Mutating a minibinder against a Lentisphaerota nucleotidyltransferase

The target was a nucleotidyltransferase family protein from Lentisphaerota, possibly a single domain of it. Its site combined hydrophobic side chains on strands with charged and polar residues on nearby loops and helices. The structures and binding effects described here, however plausible, were computed and not measured.

Target sequence: MMENGIKPAIFKHLEVYGVPFVVIGGHAVNYYGFVRATEDVDIVFLRTPASEKKLFQALQEIHASWISNEVDPDTGYEKEIPVSMGFLESNHLMMLNTDLGYLDIFDFIPGFPEISTEELFDTAENYRGTKIVSLEWLKKIKSASGRSKDLEDLKNLP

Starting binder, a 65-residue minibinder: RRRRLRRRMQKFINIAQELVNNDNFDEDDILKFFIDDLKDDDLDPDDVNYILLLLKQVIKLLKRR

In silico complex, binder last:
Amino acid sequence: MMENGIKPAIFKHLEVYGVPFVVIGGHAVNYYGFVRATEDVDIVFLRTPASEKKLFQALQEIHASWISNEVDPDTGYEKEIPVSMGFLESNHLMMLNTDLGYLDIFDFIPGFPEISTEELFDTAENYRGTKIVSLEWLKKIKSASGRSKDLEDLKNLP
Amino acid sequence: RRRRLRRRMQKFINIAQELVNNDNFDEDDILKFFIDDLKDDDLDPDDVNYILLLLKQVIKLLKRR
Repeated sequence: MMENGIKPAIFKHLEVYGVPFVVIGGHAVNYYGFVRATEDVDIVFLRTPASEKKLFQALQEIHASWISNEVDPDTGYEKEIPVSMGFLESNHLMMLNTDLGYLDIFDFIPGFPEISTEELFDTAENYRGTKIVSLEWLKKIKSASGRSKDLEDLKNLP
Repeated sequence: RRRRLRRRMQKFINIAQELVNNDNFDEDDILKFFIDDLKDDDLDPDDVNYILLLLKQVIKLLKRR
């Protein structure tokens, strides 16, 4: 049986820690058969007090960091700060550098912040234990984005 | 460059959080800060619009506390 796509190591890592997430973005597009390069892993996270603890433990293990406003005078780039529980609790969108690559974590549906993320979880497809956003929701998220690359994805999705 | 785009998004998300914590934030102040920082002309307009869209959503969520 042929596999339909390449599964990033980040997905397995989060699944081992029991983190509840749904895959969106470029990896979801690849799942539905429009294969193109994507560097970031994009997920929607189901936030509860219990899931916050699991996510924090998973992120600590892969040395997740965020970019502060302070510039390091030696490099000329903003300083990278390890994720803390306080940062995790305070941020709705976390754009992280990790040992396993770039990870973008939303606790809301991009484009639909007033709709419960449970709508994605209830409609997600399950591929080898990984929840993938439904095609219907993927198209809605891409349409709401309005970027040229997202509109191109819409043209090529089934 | 992808790393530069991520740094700008992260900075603006942090500024939105600081403004909410101050209780005196104004969406126009956030947009003005973003516009001033956009003097670097290597950003794709599509990416700029996407950052603005995400910032507005984050601001909305932070205001509902």

The binder's first helix lay across target Trp66, Ile67, Leu93, Met95 and Tyr102, and reached the acidic Asp40 and Asp104. Its third helix met target His92, Phe108, the loop around Gly111, and the stretch from Ser145 to Ser148. Each mutant was built on the current lead, initially this starting design, and compared with it.

The first mutant changed binder Arg2 to Ile, Asn14 to Glu and Leu19 to Lys. Arg2 had paired with target Asp40 while lying near the like-charged Lys149. Asn14 had touched target Trp66 and hydrogen-bonded to the Ile67 backbone, and Leu19 had no steady partner. In the prediction, the set appeared inconsequential for binding. Ile2 settled against target Tyr102, Glu14 kept only the Trp66 contact, and Lys19 stayed unengaged. New packing may have offset the lost polar bonds.

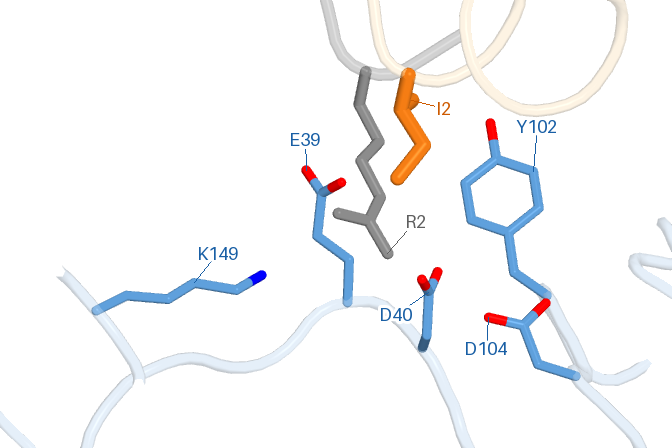
Arg2 to Ile near target Asp40, Tyr102 and Lys149, with the old side chain gray, the new one orange and target residues blue. Here and below, any dashes link polar atoms that lie close in one sampled model; some don't hold up in repeat predictions, and the text doesn't count them.

Next came binder Ile13 to Arg, Gln17 to Tyr and Leu53 to Phe. The old residues had touched target Leu93, Asn91 and Ser145, respectively. This form was predicted to grip the target just as tightly. Arg13 added target Phe87 and hydrogen bonds to Asn91 and the Leu93 backbone, Tyr17 reached the His92 backbone, and Phe53 spread over Pro110, Gly111, Ala144 and Ser145. The contacts did not explain why this broader footprint brought no gain.

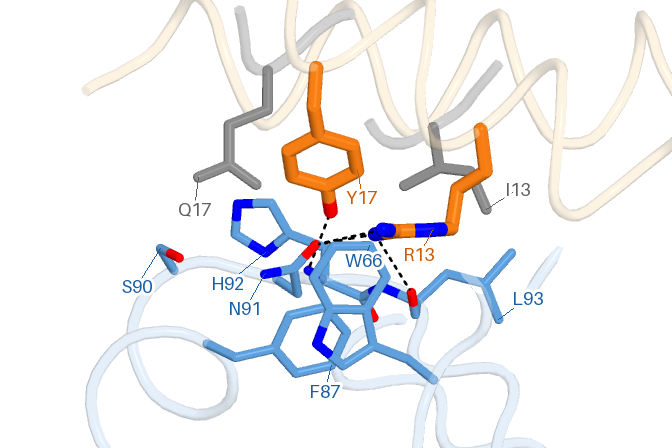
Ile13 to Arg and Gln17 to Tyr beside target Phe87, Asn91, His92 and Leu93.

Binder Arg65, the terminal residue, had no steady target contact and was changed to Glu. Against the current lead, computed binding was equivalent. Glu65 hydrogen-bonded to target His92, but a bond from a presumably mobile chain end may be worth little.

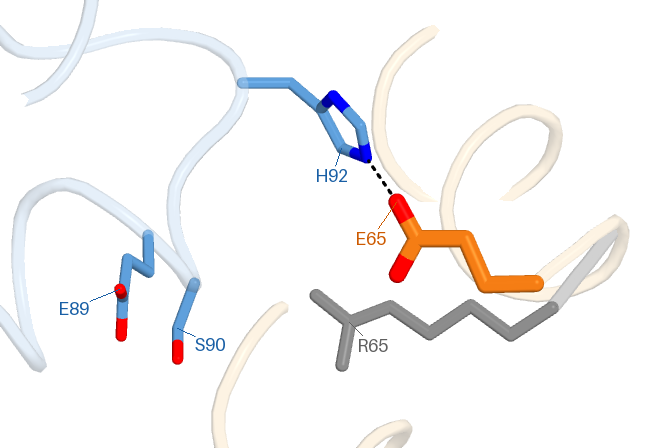
Arg65 to Glu near target Glu89, Ser90 and His92.

Binder Leu53, which rested against target Ser145 from the third helix, was changed to Tyr. The mutation was predicted to be beneficial for binding, and this mutant became the current lead. Tyr53 covered target Gly111, Ala144 and Ser145 and hydrogen-bonded to the Gly111 backbone. Such small residues leave room for a ring and expose backbone to a hydroxyl. Phe had lacked that bond, which suggested the hydroxyl mattered, although Phe had been tested only alongside other mutations.

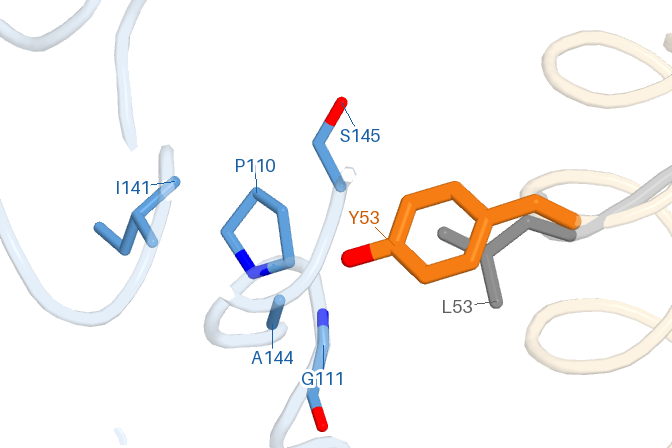
Leu53 to Tyr among target Pro110, Gly111, Ala144 and Ser145.

Binder Lys11 to Tyr replaced a first-helix residue that now touched target Asn69 and formed a salt bridge with Glu78. As modelled, it appeared inconsequential for binding. Tyr11 retained only Asn69, so the salt bridge seemed dispensable in this design.

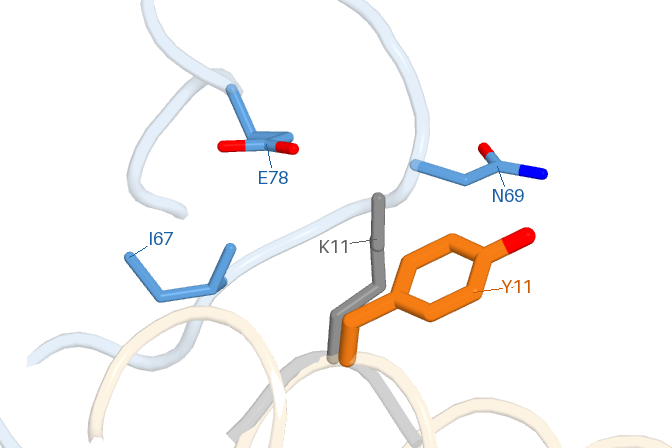
Lys11 to Tyr near target Ile67, Asn69 and Glu78.

Binder Asn21 to Ser shortened a side chain that had hydrogen-bonded to the target Ser90 backbone. The Ser21 form was expected to hold the target about as tightly. Serine made no steady contact, suggesting that this peripheral bond contributed little.

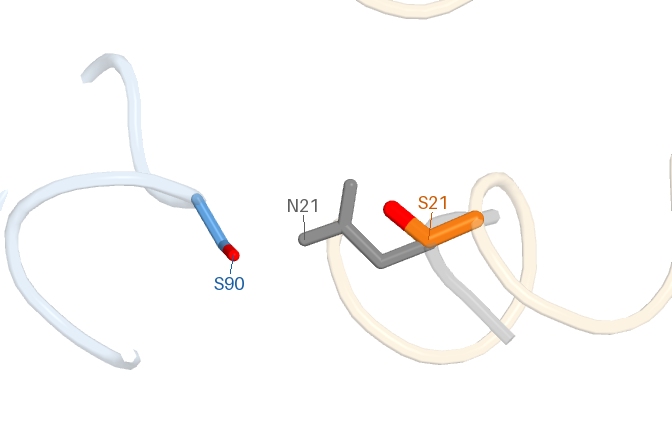
Asn21 to Ser near target Ser90.

Binder Lys11 to Glu reversed the charge facing target Glu78. Predicted binding was equivalent to that of the current lead. Glu11 lost the salt bridge but touched and hydrogen-bonded to target Asn69, which may have compensated.

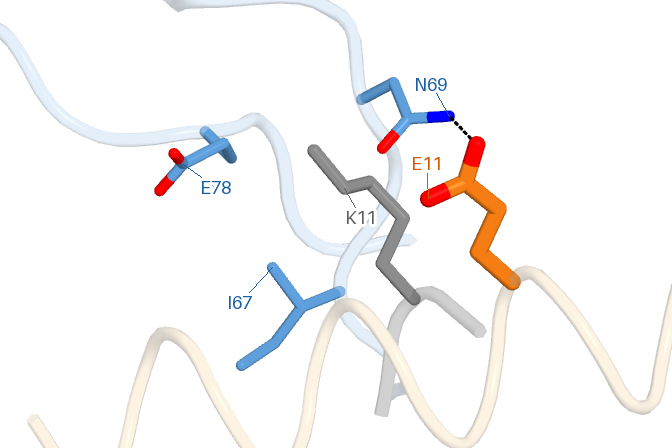
Lys11 to Glu near target Ile67, Asn69 and Glu78.

Binder Arg6 to Ser, Ile13 to Lys and Ile15 to Phe were made together. Arg6 had formed salt bridges with target Asp40 and Asp104, lain against Met95 and Tyr102, and bonded to the Leu96 backbone. Ile13 had touched target Leu93, and Ile15 target Asn69. The combination was predicted to be detrimental to binding. The binder shifted, Ser6 reached only target Met95, Lys13 traded packing for hydrogen bonds, and Phe15 lost contact. Giving up both salt bridges was a plausible cause, though not an isolated one.

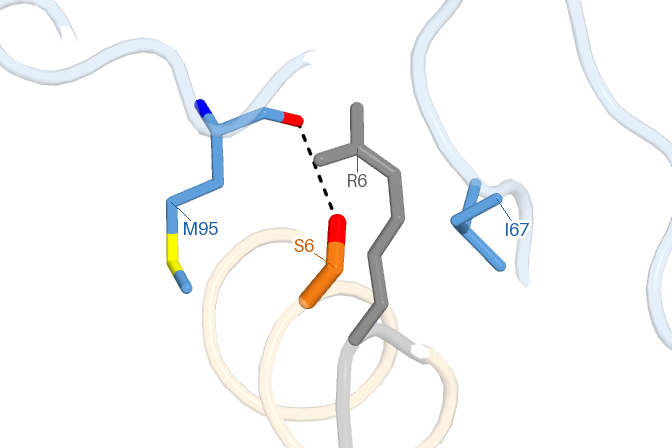
Arg6 to Ser near target Ile67 and Met95, with the old binder laid onto the new pose.

Binder Lys60, which only grazed target Pro113, was changed to Glu. This appeared inconsequential for predicted binding. Glu60 was just as marginal, probably leaving its charge little to act on.

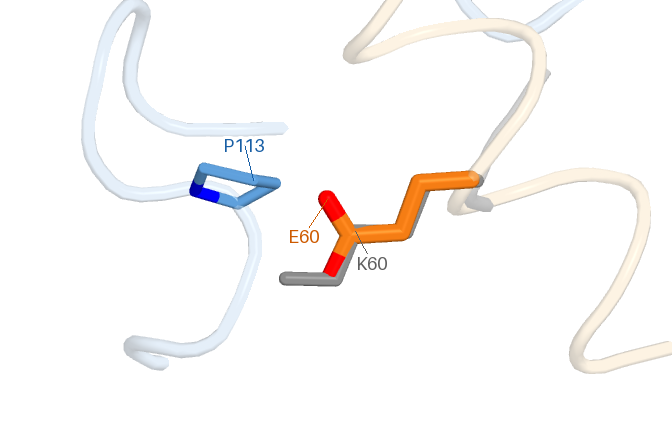
Lys60 to Glu near target Pro113.

Another mutant combined binder Arg6 to Glu, Asn21 to Tyr and Leu62 to Asn. Arg6 had bridged the two target aspartates, Asn21 had bonded to the target Ser90 backbone, and Leu62 had leaned on target His92. This form was predicted to grip the target less tightly. Glu6 merely brushed target Tyr102, Tyr21 found no partner, and Asn62 hydrogen-bonded to His92. An acid facing two acids was the likeliest culprit, but the other mutations could have contributed.

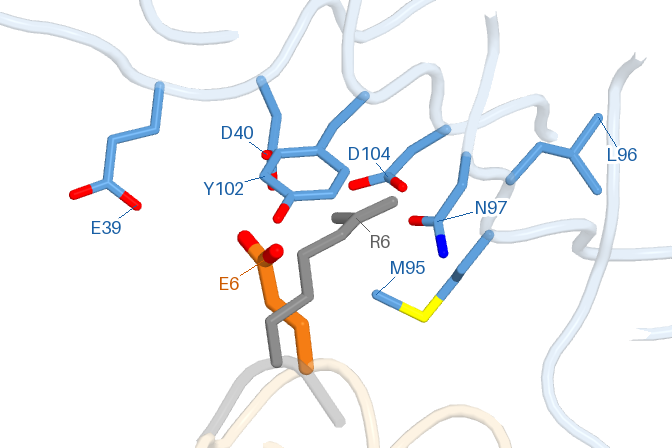
Arg6 to Glu near target Asp40, Met95, Tyr102 and Asp104.

Binder Arg6 to Lys came with Gln10 to Met and Asp46 to Glu. Arg6 had paired with target Asp40 and Asp104. Gln10 had touched target Ile67 and Met95, with hydrogen bonds to Asn97 and the Met95 backbone, while Asp46 had met target Arg147 and Ser148. Computed binding was stronger than for the current lead, and all three mutations were carried forward. Lys6 preserved both salt bridges, and Glu46 kept the contacts of Asp46. Met10 nestled among target Ile67, Met95, Leu96, Asn97 and Tyr102. A flexible nonpolar side chain plausibly suited this largely hydrophobic patch, though its share of the gain could not be separated.

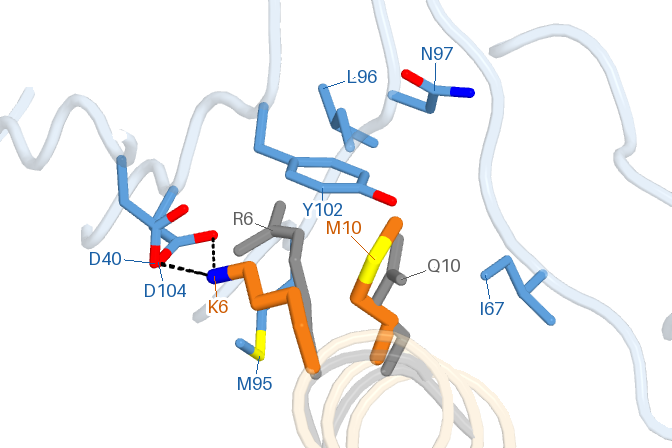
Arg6 to Lys and Gln10 to Met among target Asp40, Ile67, Met95, Tyr102 and Asp104.

Binder Lys11 to Tyr was tried again on this new lead, where Lys11 touched target Ile67 and paired with Glu78. It was predicted to be detrimental to binding. Tyr11 again touched only target Asn69, and binder Lys6 lost its packing against target Asp40 and Tyr102. The same mutation had been neutral before, so its effect apparently depended on how the rest of the helix sat.

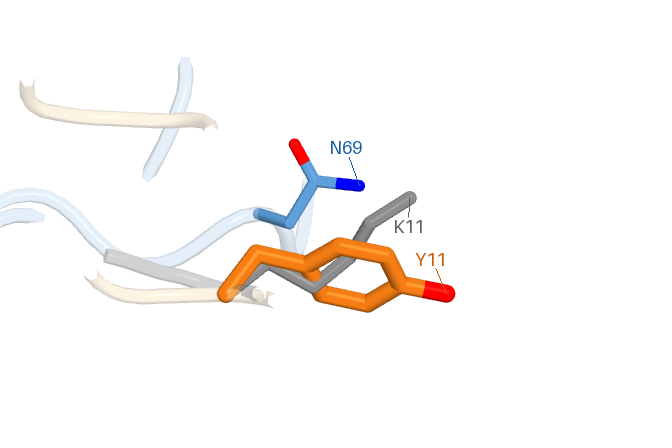
Lys11 to Tyr near target Asn69, with the old binder laid onto the new pose.

Binder Arg2 to Ile, Asp23 to Gly and Arg65 to Glu followed. Arg2 had sat near target Lys149, Asp23 had no steady partner, and Arg65 had skimmed target Glu89, Ser90 and His92. In the prediction, the set appeared severely detrimental to binding. Ile2 touched target Asn97 and Tyr102, while Gly23 and Glu65 made no steady contact. Ile2 and Glu65 had been tolerated in earlier mutants, so suspicion fell, without proof, on glycine loosening the first helix.

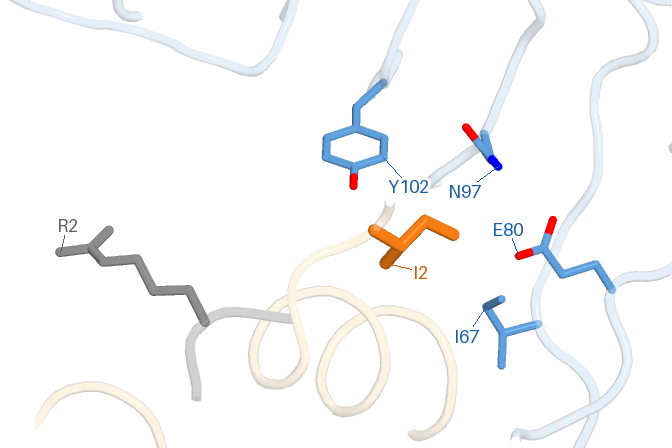
Arg2 to Ile near target Asn97 and Tyr102, with the old binder laid onto the new pose.

Binder Phe33, on the second helix and in only faint contact with target Asn69, was changed to Asp. The Asp33 form was predicted to grip the target far less tightly. Asp33 had no steady partner, and contacts were lost at binder Met10, Lys11 and Val58. The ring had probably supported the binder's own fold, a role poorly served by a small charged residue.

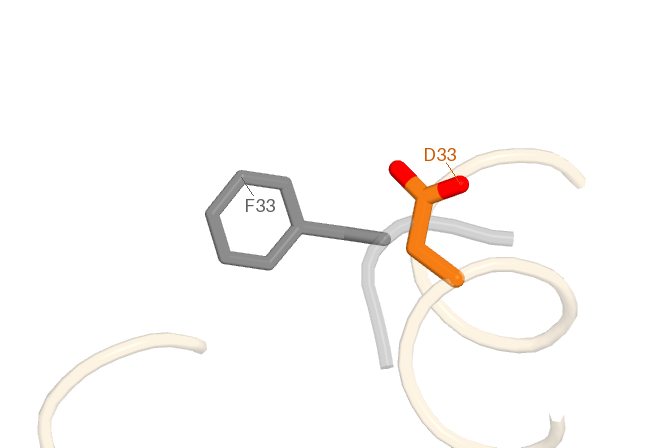
Phe33 to Asp, with the old binder laid onto the new pose and no target residue close enough to be drawn.

Binder Ile51, a third-helix residue without steady target contact, was changed to Met. Modelled binding was weaker than for the current lead. Met51 reached target Met95, but binder Lys6 lost packing against target Asp40 and Tyr102. The longer side chain may have disturbed the seating of the first helix.

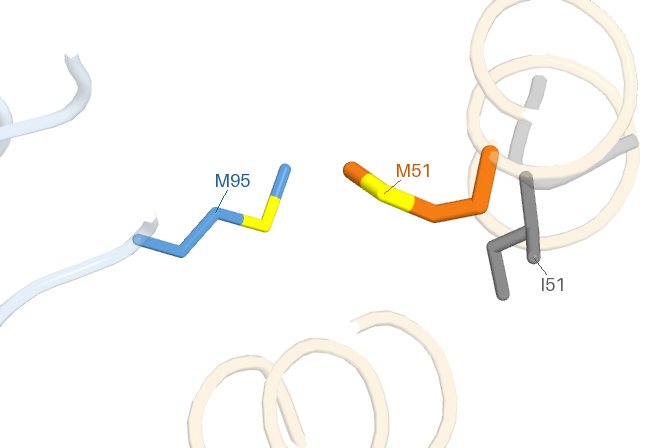
Ile51 to Met near target Met95.

Binder Tyr50, which lay against target Arg147, was changed to Ala. This was predicted to be highly detrimental to binding. Ala50 still touched Arg147, but binder Glu46 lost its contact with that arginine, and binder Tyr53 no longer rested on target Gly111. The ring had likely offered the arginine a broad face while bracing its own neighbors.

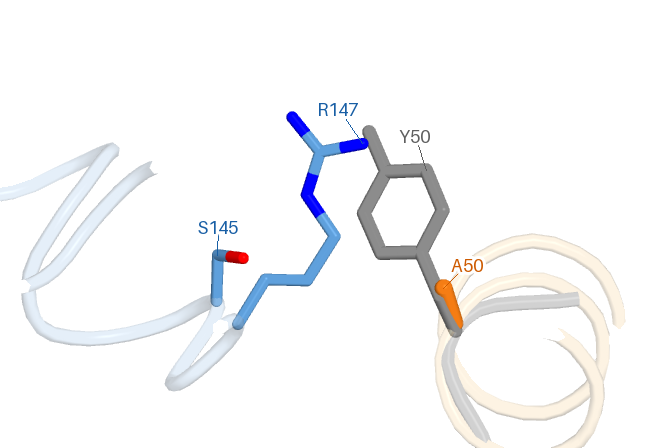
Tyr50 to Ala near target Ser145 and Arg147.

The best design overall carried Arg6 to Lys, Gln10 to Met, Asp46 to Glu and Leu53 to Tyr. It was predicted to bind far better than the starting design, with a confidently modelled interface.

Final binder: RRRRLKRRMMKFINIAQELVNNDNFDEDDILKFFIDDLKDDDLDPEDVNYILYLLKQVIKLLKRR

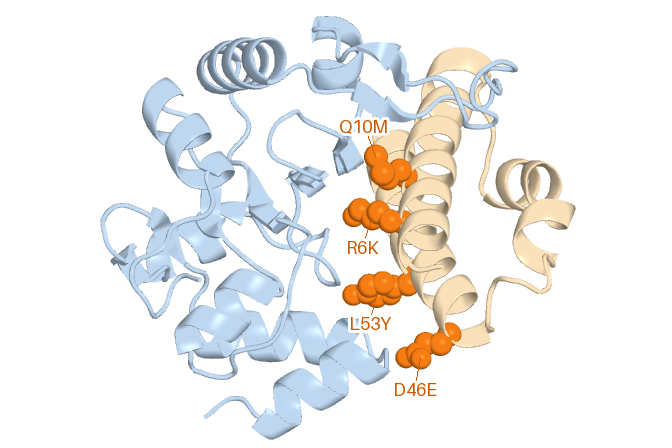
The final complex, with the target pale blue, the binder pale orange and side chains that differ from the start as orange spheres.

On the binder's first helix, the predictions favored a long positive side chain at position 6 for target Asp40 and Asp104, and Met at 10 for the patch around target Met95 and Tyr102, though neither was tested alone. In that setting they preferred Lys to Tyr at 11, beside target Glu78. On the third helix, they favored Tyr at 53 for the target Gly111 backbone and Tyr at 50 against target Arg147. Binder Glu46 held target Ser148, and nonpolar residues at 13, 54, 58, 61 and 62 covered target Leu93, Phe108 and His92. Single mutations at binder positions 21, 60 and 65 mattered little. The predictions argued against shrinking Tyr50, replacing Phe33 with an acid or Ile51 with Met, and, less certainly, against a small or acidic residue at 6 or glycine at 23.